Engineer: The target is the HTH-type transcriptional regulator CymR: MKVSAKAEYACLALLALAQQGPNAPPLRIRDISEAHGIPERYLVQILLHLKGGGLVVSTRGASGGYQLARPPEDISVREVLTAVDGPDDTTRESPSTDRRAAQILSLLWDRVREAERAVLDQTTVAELVAQATPHEWTI

The starting minibinder is: SEEEDAIDALLDLIDAYQLMIRWIRRLYREYRRSGGAGARRRFLRRLRRALRWYGGKIRYRRRRFRRRLRRALQ

Here is the predicted structure of the unmutated complex.
């Protein structure tokens, strides 16, 4: 599967919002844009999609901006991709043959798709924040 | 105006409570629909995380509202 540029920018926008923590003021579009080099004109559309998907909220007034709608531990990458690109289109054209070789290849492609889904479902915005902030972990 | 700033801060505070309630209600509905072992423990873990997350947002917005209200009433 290919991740669209819009989906990549959406992940970067959520990364910027998650890095601020729950006590920080909302981020304005300009602040989000500057954090990870996201063009502002794309960011307007991206934030509308993320808001429609329940992943961000906007705040009123002159000090307004955007924040995550939920804890970053509860936002999967799969949800981000769905909000921006829509549901993954699983309607791929399969060979319409009953030949055994074509059925074996179809089973292989299904396993690849299942592995992809598992990674995207299990990867959270919180995990992206952890990977983007290199530091020593002491337990 | 200072009055408008205070009202905006109040509405933002109210919105944070409403967001928390909506999310917790969604977590509870998901718990009620699940019948597997561990569903209750998973719900309580996600609930604790939600309360910590929204607690920070609510504290920030409450302090902001109190400051702006004080300014508007001077």
């Amino acid at each position: 599967m290919k991740v669209s540029a819009k989906a990549e920018y959406a992940c970067l926008a959520l990364l910027a919002l998650a890095q601020q923590g729950p006590n920080a003021p909302p981020l304005r579009i300009r602040d989000i844009s500057e954090a990870h080099g996201i063009p502002e004109r794309y960011l307007v559309q991206i934030l509308l999609h993320l808001k429609g998907g329940g992943l961000v909220v906007s705040t009123r007034g002159a000090s307004g901006g955007y924040q995550l709608a939920r804890p970053p531990e509860d936002i999967s990458v799969r949800e981000v991709l769905t909000a921006v690109d829509g549901p993954d289109d699983t309607t791929r054209e399969s060979p319409s043959t009953d030949r055994r070789a074509a059925q074996i290849l179809s089973l292989l492609w299904d396993r690849v798709r299942e592995a992809e889904r598992a990674v995207l479902d299990q990867t959270t915005v919180a995990e992206l924040v952890a990977q983007a902030t290199p530091h020593e972990w002491t337990i | 105006s200072e009055e408008e700033d205070a009202i905006d801060a109040l509405l933002d505070l109210i919105d944070a409570y409403q967001l928390m309630i909506r999310w917790i209600r969604r977590l509870y509905r998901e718990y009620r629909r699940s019948g597997g072992a561990g569903a209750r423990r998973r719900f309580l873990r996600r609930l604790r995380r939600a309360l910590r997350w929204y607690g920070g947002k609510i504290r920030y917005r409450r302090r902001r509202f109190r400051r702006r209200l004080r300014r508007a009433l001077q």

Analyst: All structures and outcomes here are computational predictions about the interface, not measurements.

Engineer: Binder Gly56, in helix 2, grazes target Pro22 and Asn23. Is binding diminished in the Gly56Ala variant?

Analyst: No, predicted binding is enhanced, so Gly56Ala carries forward. Alanine rests against target Pro22, though binder Tyr60 loses target Pro25 and binder Arg61 loses its hydrogen bond to target Thr59. The methyl probably adds packing and steadies the helix.

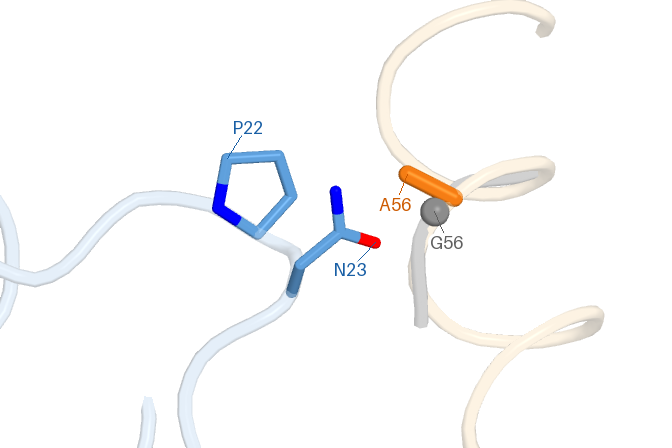
Gly56Ala near target Pro22 and Asn23, with the old residue gray, the new orange and the target's blue. Dashes in these pictures mark polar contacts in a single prediction; a bond that most other predictions lack is treated as absent in the text.

Engineer: Binder Trp23, in helix 1, lies against target Arg70 and Asp74. Binder Arg49, in helix 2, touches target Pro71 and Glu73 and salt-bridges Asp74. Give me a call on Trp23Tyr with Arg49His: keep, cut or indifferent?

Analyst: Cut; modelled binding is worse than for the best design so far, with no reliable placement. A smaller ring and a mostly uncharged histidine could each contribute.

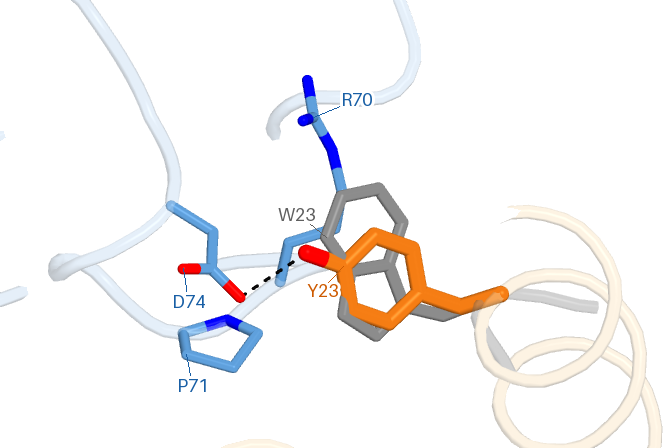
Trp23Tyr near target Arg70, Pro71 and Asp74.

Engineer: Binder Asp15, in helix 1, salt-bridges target Arg60. Is Asp15Ala a gain, a loss or neutral?

Analyst: A large predicted loss, with the binder's position uncertain. Alanine cannot pair with arginine, which suggests the salt bridge matters.

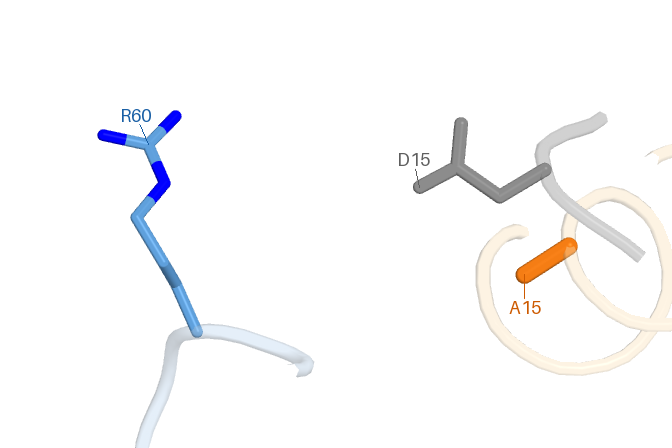
Asp15Ala near target Arg60.

Engineer: Binder Arg46, in helix 2, pairs with target Asp74. Can I order Arg46Pro without worrying about losing binding?

Analyst: No, binding is expected to drop sharply, and no dependable complex emerges. Proline removes the charge and tends to break helices, so either could be responsible.

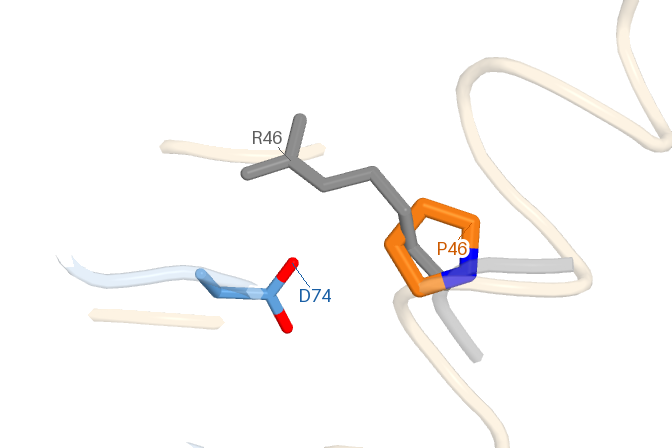
Arg46Pro near target Asp74.

Engineer: Binder Leu19, in helix 1, touches target Val57, and binder Ala56 touches target Pro22. Rate Leu19Gly with Ala56Asp as positive, negative or null for affinity.

Analyst: Negative, by prediction, and the new contacts are unclear. Glycine gives up a hydrophobic side chain, while aspartate brings charge toward a nonpolar ring. Either might hurt.

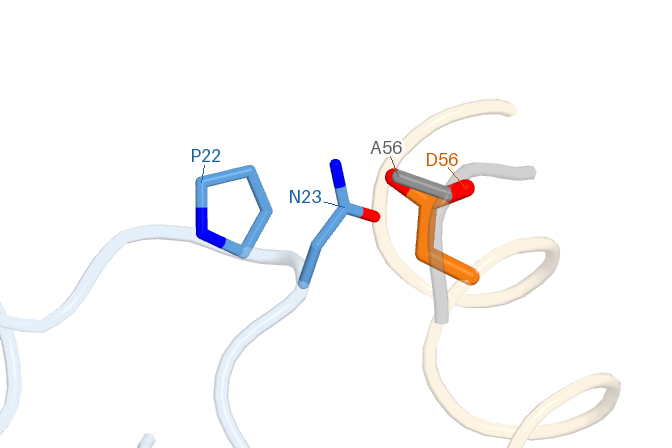
Ala56Asp near target Pro22 and Asn23.

Engineer: Binder Trp53, in helix 2, nestles among target Pro22, Leu68, Arg70, Pro71 and Pro72. Before I put Trp53Asp on the order sheet, does it hurt binding?

Analyst: Yes, predicted binding suffers badly, leaving no trustworthy pose. This largely nonpolar patch probably needs a broad hydrophobic surface, which a small carboxylate cannot supply.

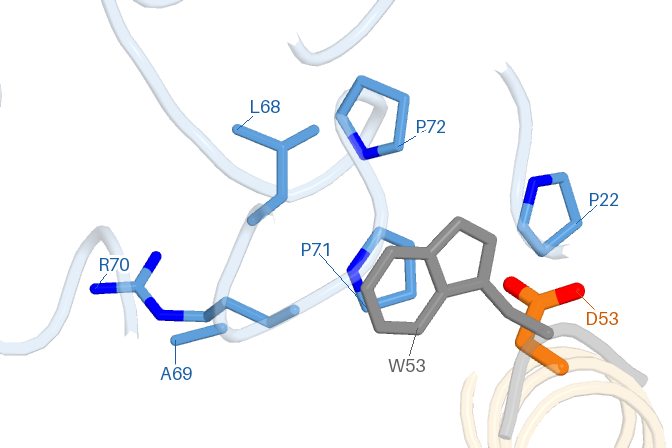
Trp53Asp overlaid on the earlier pose, near target Pro22 and Leu68 through Pro72.

Engineer: Binder Leu11, in helix 1, leans on target Arg60. Does Leu11Ser diminish binding?

Analyst: Yes, greatly in the prediction, and the binder cannot be placed with confidence. Leucine may cover the arginine's hydrocarbon stem, a job for which serine is too short and polar.

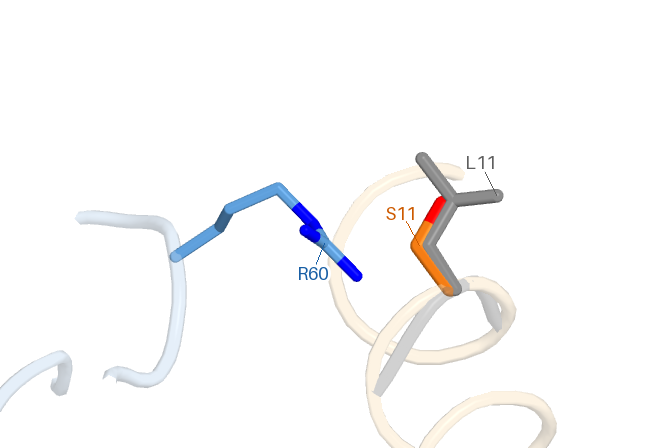
Leu11Ser overlaid on the earlier pose, near target Arg60.

Engineer: Back to binder Asp15 and its bridge to target Arg60. Keep, cut or indifferent on Asp15Gln?

Analyst: Cut; computed binding is far worse, and the arrangement is unresolved. Glutamine can hydrogen-bond yet fails like alanine, so the negative charge appears to be what counts.

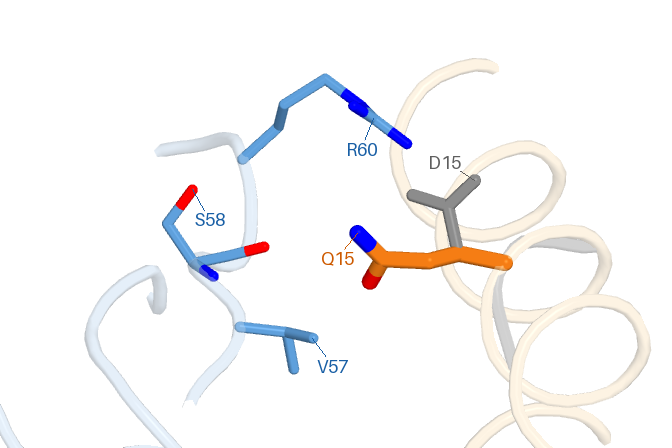
Asp15Gln overlaid on the earlier pose, near target Val57, Ser58 and Arg60.

Engineer: Binder Asp12, in helix 1, touches target Thr59 and salt-bridges Arg60, while binder Arg49 pairs with target Asp74. Label Asp12Thr with Arg49Lys as gain, loss or neutral.

Analyst: A heavy predicted loss, without a clear pose. Threonine drops a charge, while lysine keeps one but changes its reach and hydrogen bonding. Their effects cannot be separated here.

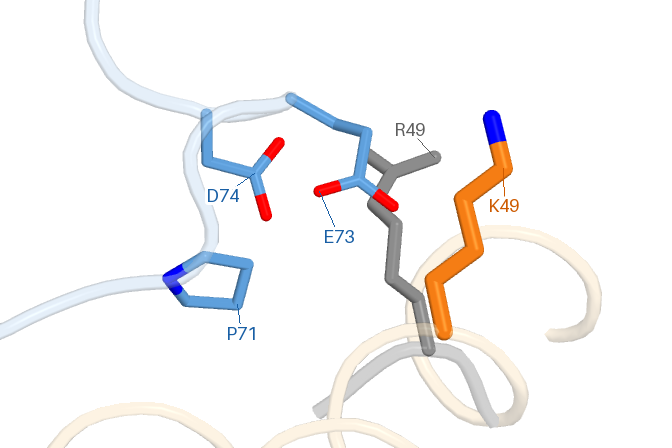
Arg49Lys near target Pro71, Glu73 and Asp74.

Engineer: Binder Asp8, in helix 1, only brushes target Arg60 and Gly61. Can I safely order Asp8Pro?

Analyst: No, modelled binding falls steeply, and the placement is doubtful. With so little contact to lose, proline may be distorting the helix, though removing an acid near target Arg60 could also matter.

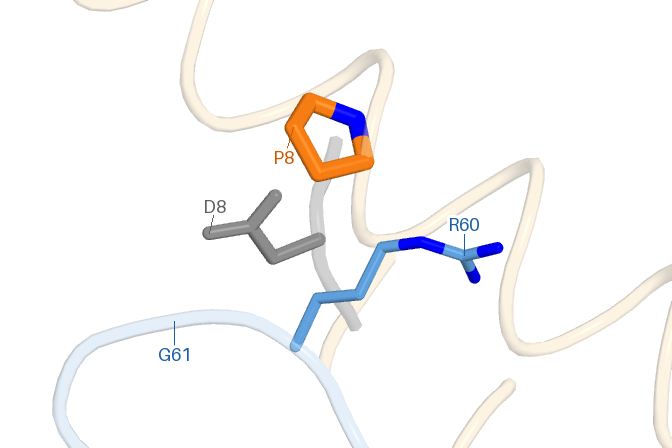
Asp8Pro near target Arg60 and Gly61.

Engineer: Binder Lys57, in helix 2, sits against target Pro22. Is Lys57Met positive, negative or null for affinity?

Analyst: Strongly positive in the prediction, so it joins Gly56Ala in the best design so far. Methionine only skims target Pro22, Gln67 and Leu68, but binder Asp8 and Asp12 gain packing on target Arg60, and binder Leu19 on target Ala69. Removing a charge beside a nonpolar patch may let the binder settle better; methionine's own contacts don't explain so large a gain.

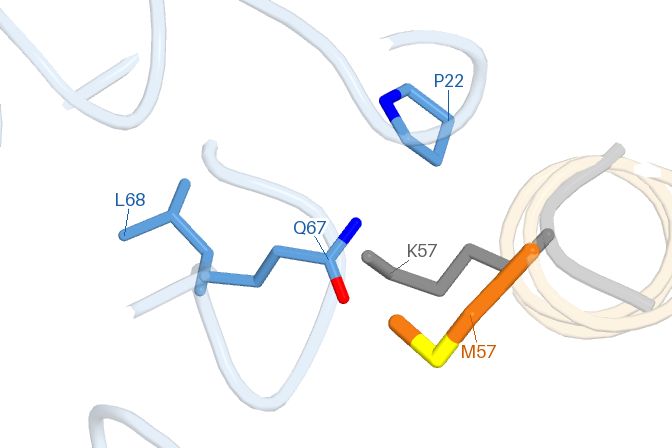
Lys57Met near target Pro22, Gln67 and Leu68.

Engineer: Binder Arg41, in helix 2, has no lasting contact with the target. Before I order Arg41Ser, does it hurt binding?

Analyst: No, it is predicted to be essentially neutral, and is not carried forward. Serine makes no stable contact either, as fits a position outside the interface.

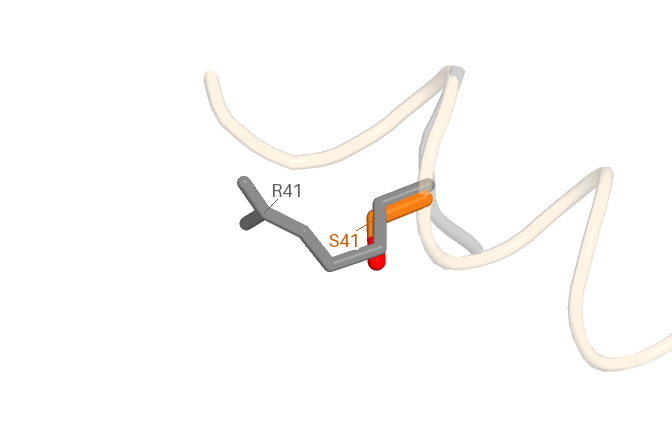
Arg41Ser, with no target residue close enough to draw.

Engineer: Binder Tyr60, in helix 2, rests on target Ala24 and Pro25. Is binding diminished with Tyr60Thr?

Analyst: No, computed binding is about the same, and tyrosine stays. Threonine has no consistent hold on the target, so the ring's contact with this loop seems dispensable.

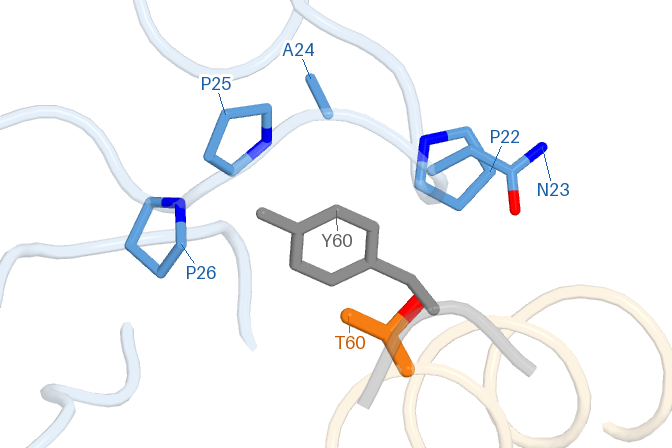
Tyr60Thr near target Pro22 through Pro26.

Engineer: Take that same tyrosine, plus binder Leu11 against target Arg60. What is your call on Leu11Glu with Tyr60Phe?

Analyst: Cut; predicted binding worsens. Phenylalanine meets target Pro25 and Pro26, while glutamate fails to engage target Arg60 despite its opposite charge. Since position 60 tolerates threonine, losing leucine is the likelier cause, though it isn't isolated.

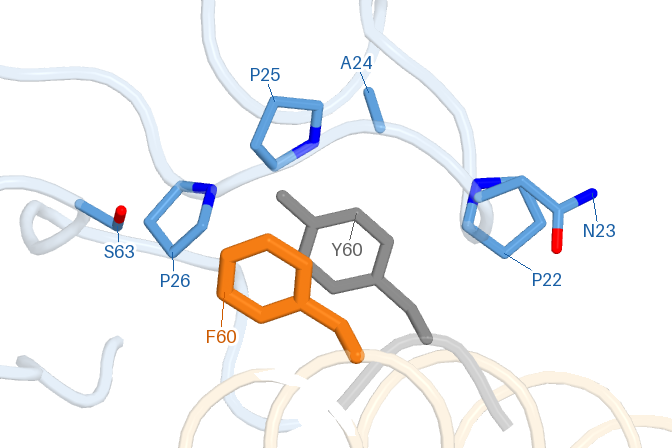
Tyr60Phe near target Pro22 through Pro26 and Ser63.

Engineer: Binder Trp23 covers target Arg70 and Asp74. Gain, loss or neutral for Trp23Asp?

Analyst: A predicted loss. Aspartate touches and salt-bridges target Arg70, and binder Arg26 now presses on that arginine too. The new bridge apparently cannot replace the broad ring, and nearby target Asp74 may repel the acid.

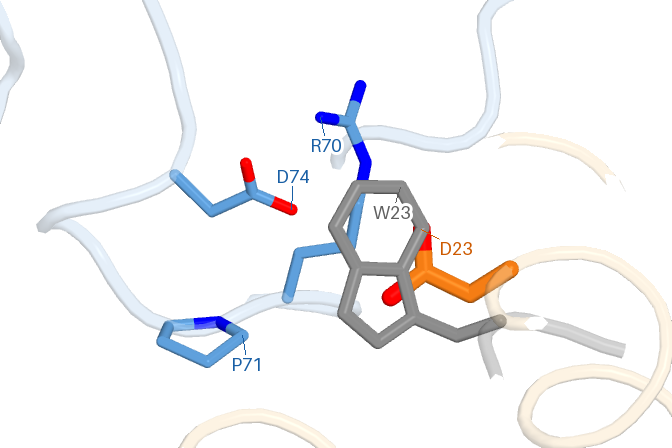
Trp23Asp near target Arg70, Pro71 and Asp74.

Engineer: Binder Met20, in helix 1, has no regular target contact, while binder Trp53 now touches target Gly21, Pro22, Leu68, Arg70, Pro71 and Pro72. Can I order Met20Gly with Trp53Phe without losing binding?

Analyst: Yes, binding is expected to improve, and both enter the best design so far. Phenylalanine keeps those contacts except target Gly21, and the new glycine gains none. The smaller ring may fit more comfortably, but neither mutation can be credited alone.

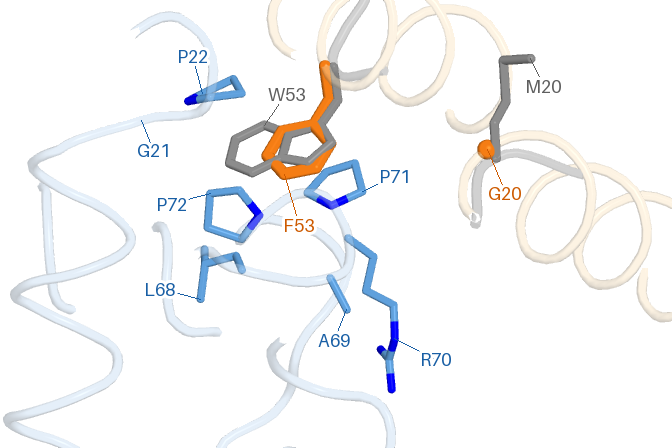
Trp53Phe and Met20Gly, with target Gly21, Pro22 and Leu68 through Pro72.

Engineer: Binder Asp8 and Leu11 both lie against target Arg60. Rate Asp8Glu with Leu11Glu for affinity.

Analyst: Strongly negative, as modelled. Both glutamates hardly reach target Arg60. Binder Asp12, Tyr54 and Tyr60 lose packing on target Arg60, Ala69 and Asn23 respectively, though binder Arg61 regains its hydrogen bond to target Thr59. Close fit around the arginine seems to matter more than extra charge.

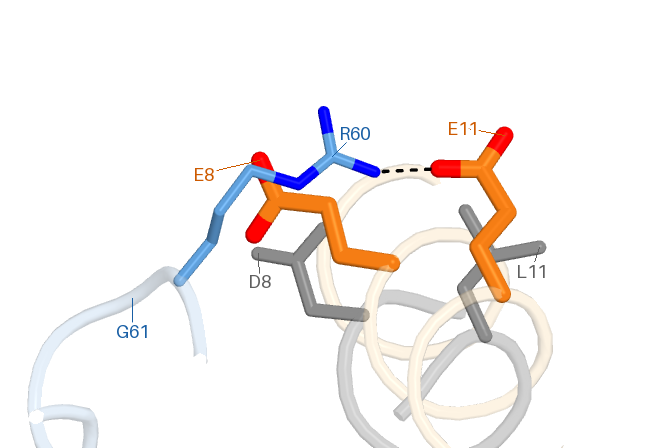
Asp8Glu and Leu11Glu near target Arg60 and Gly61.

Engineer: Binder Tyr54, in helix 2, touches target Ala69 and hydrogen-bonds to its backbone. Before Tyr54Gln goes on the order sheet, does it hurt binding?

Analyst: Yes, predicted binding suffers severely. Glutamine holds no steady contact, binder Phe53 loses target Pro72, and binder Tyr60 trades target Asn23 and Ala24 for Pro26. A new hydrogen bond from binder Arg64 to target Arg60's backbone doesn't compensate. Tyrosine's rigid ring probably both packs and positions its hydroxyl.

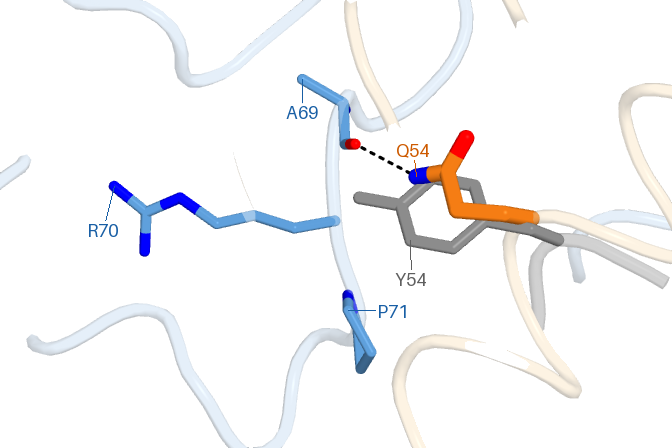
Tyr54Gln near target Ala69, Arg70 and Pro71.

Engineer: Which design is best overall?

Analyst: The one carrying Met20Gly, Trp53Phe, Gly56Ala and Lys57Met, with a confidently modelled interface and far better predicted binding than the start: SEEEDAIDALLDLIDAYQLGIRWIRRLYREYRRSGGAGARRRFLRRLRRALRFYGAMIRYRRRRFRRRLRRALQ

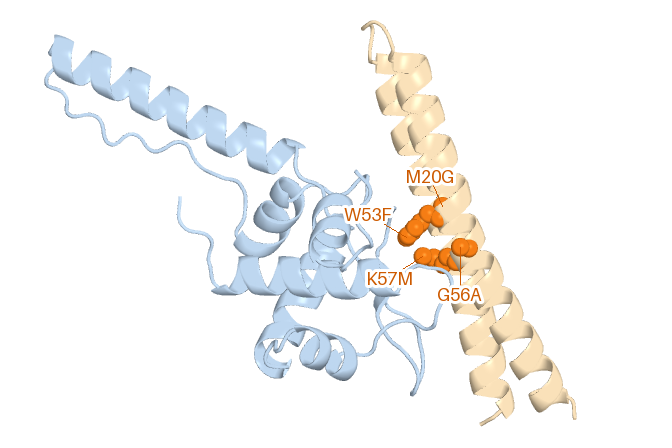
The final complex, with the target pale blue, the binder pale orange and side chains that differ from the start as orange spheres.

Engineer: What does this target want from a binder?

Analyst: Around target Arg60, the predictions favor charge together with packing: binder Asp15 as a salt-bridge partner and Leu11 as hydrophobic cover, probably supported by Asp8 and Asp12. Across target Pro22 and Leu68 through Pro72, they favor an aromatic ring at binder position 53, tyrosine at 54, alanine at 56 and methionine over lysine at 57.

They also favor binder Trp23 against target Arg70 and, less certainly, binder Leu19 on target Val57 and binder Arg46 and Arg49 facing target Asp74. Binder positions 41 and 60 look tolerant. They argue against putting proline in the helices, neutralizing Asp15, or trading hydrophobic contacts for polar ones, even where a new salt bridge is possible.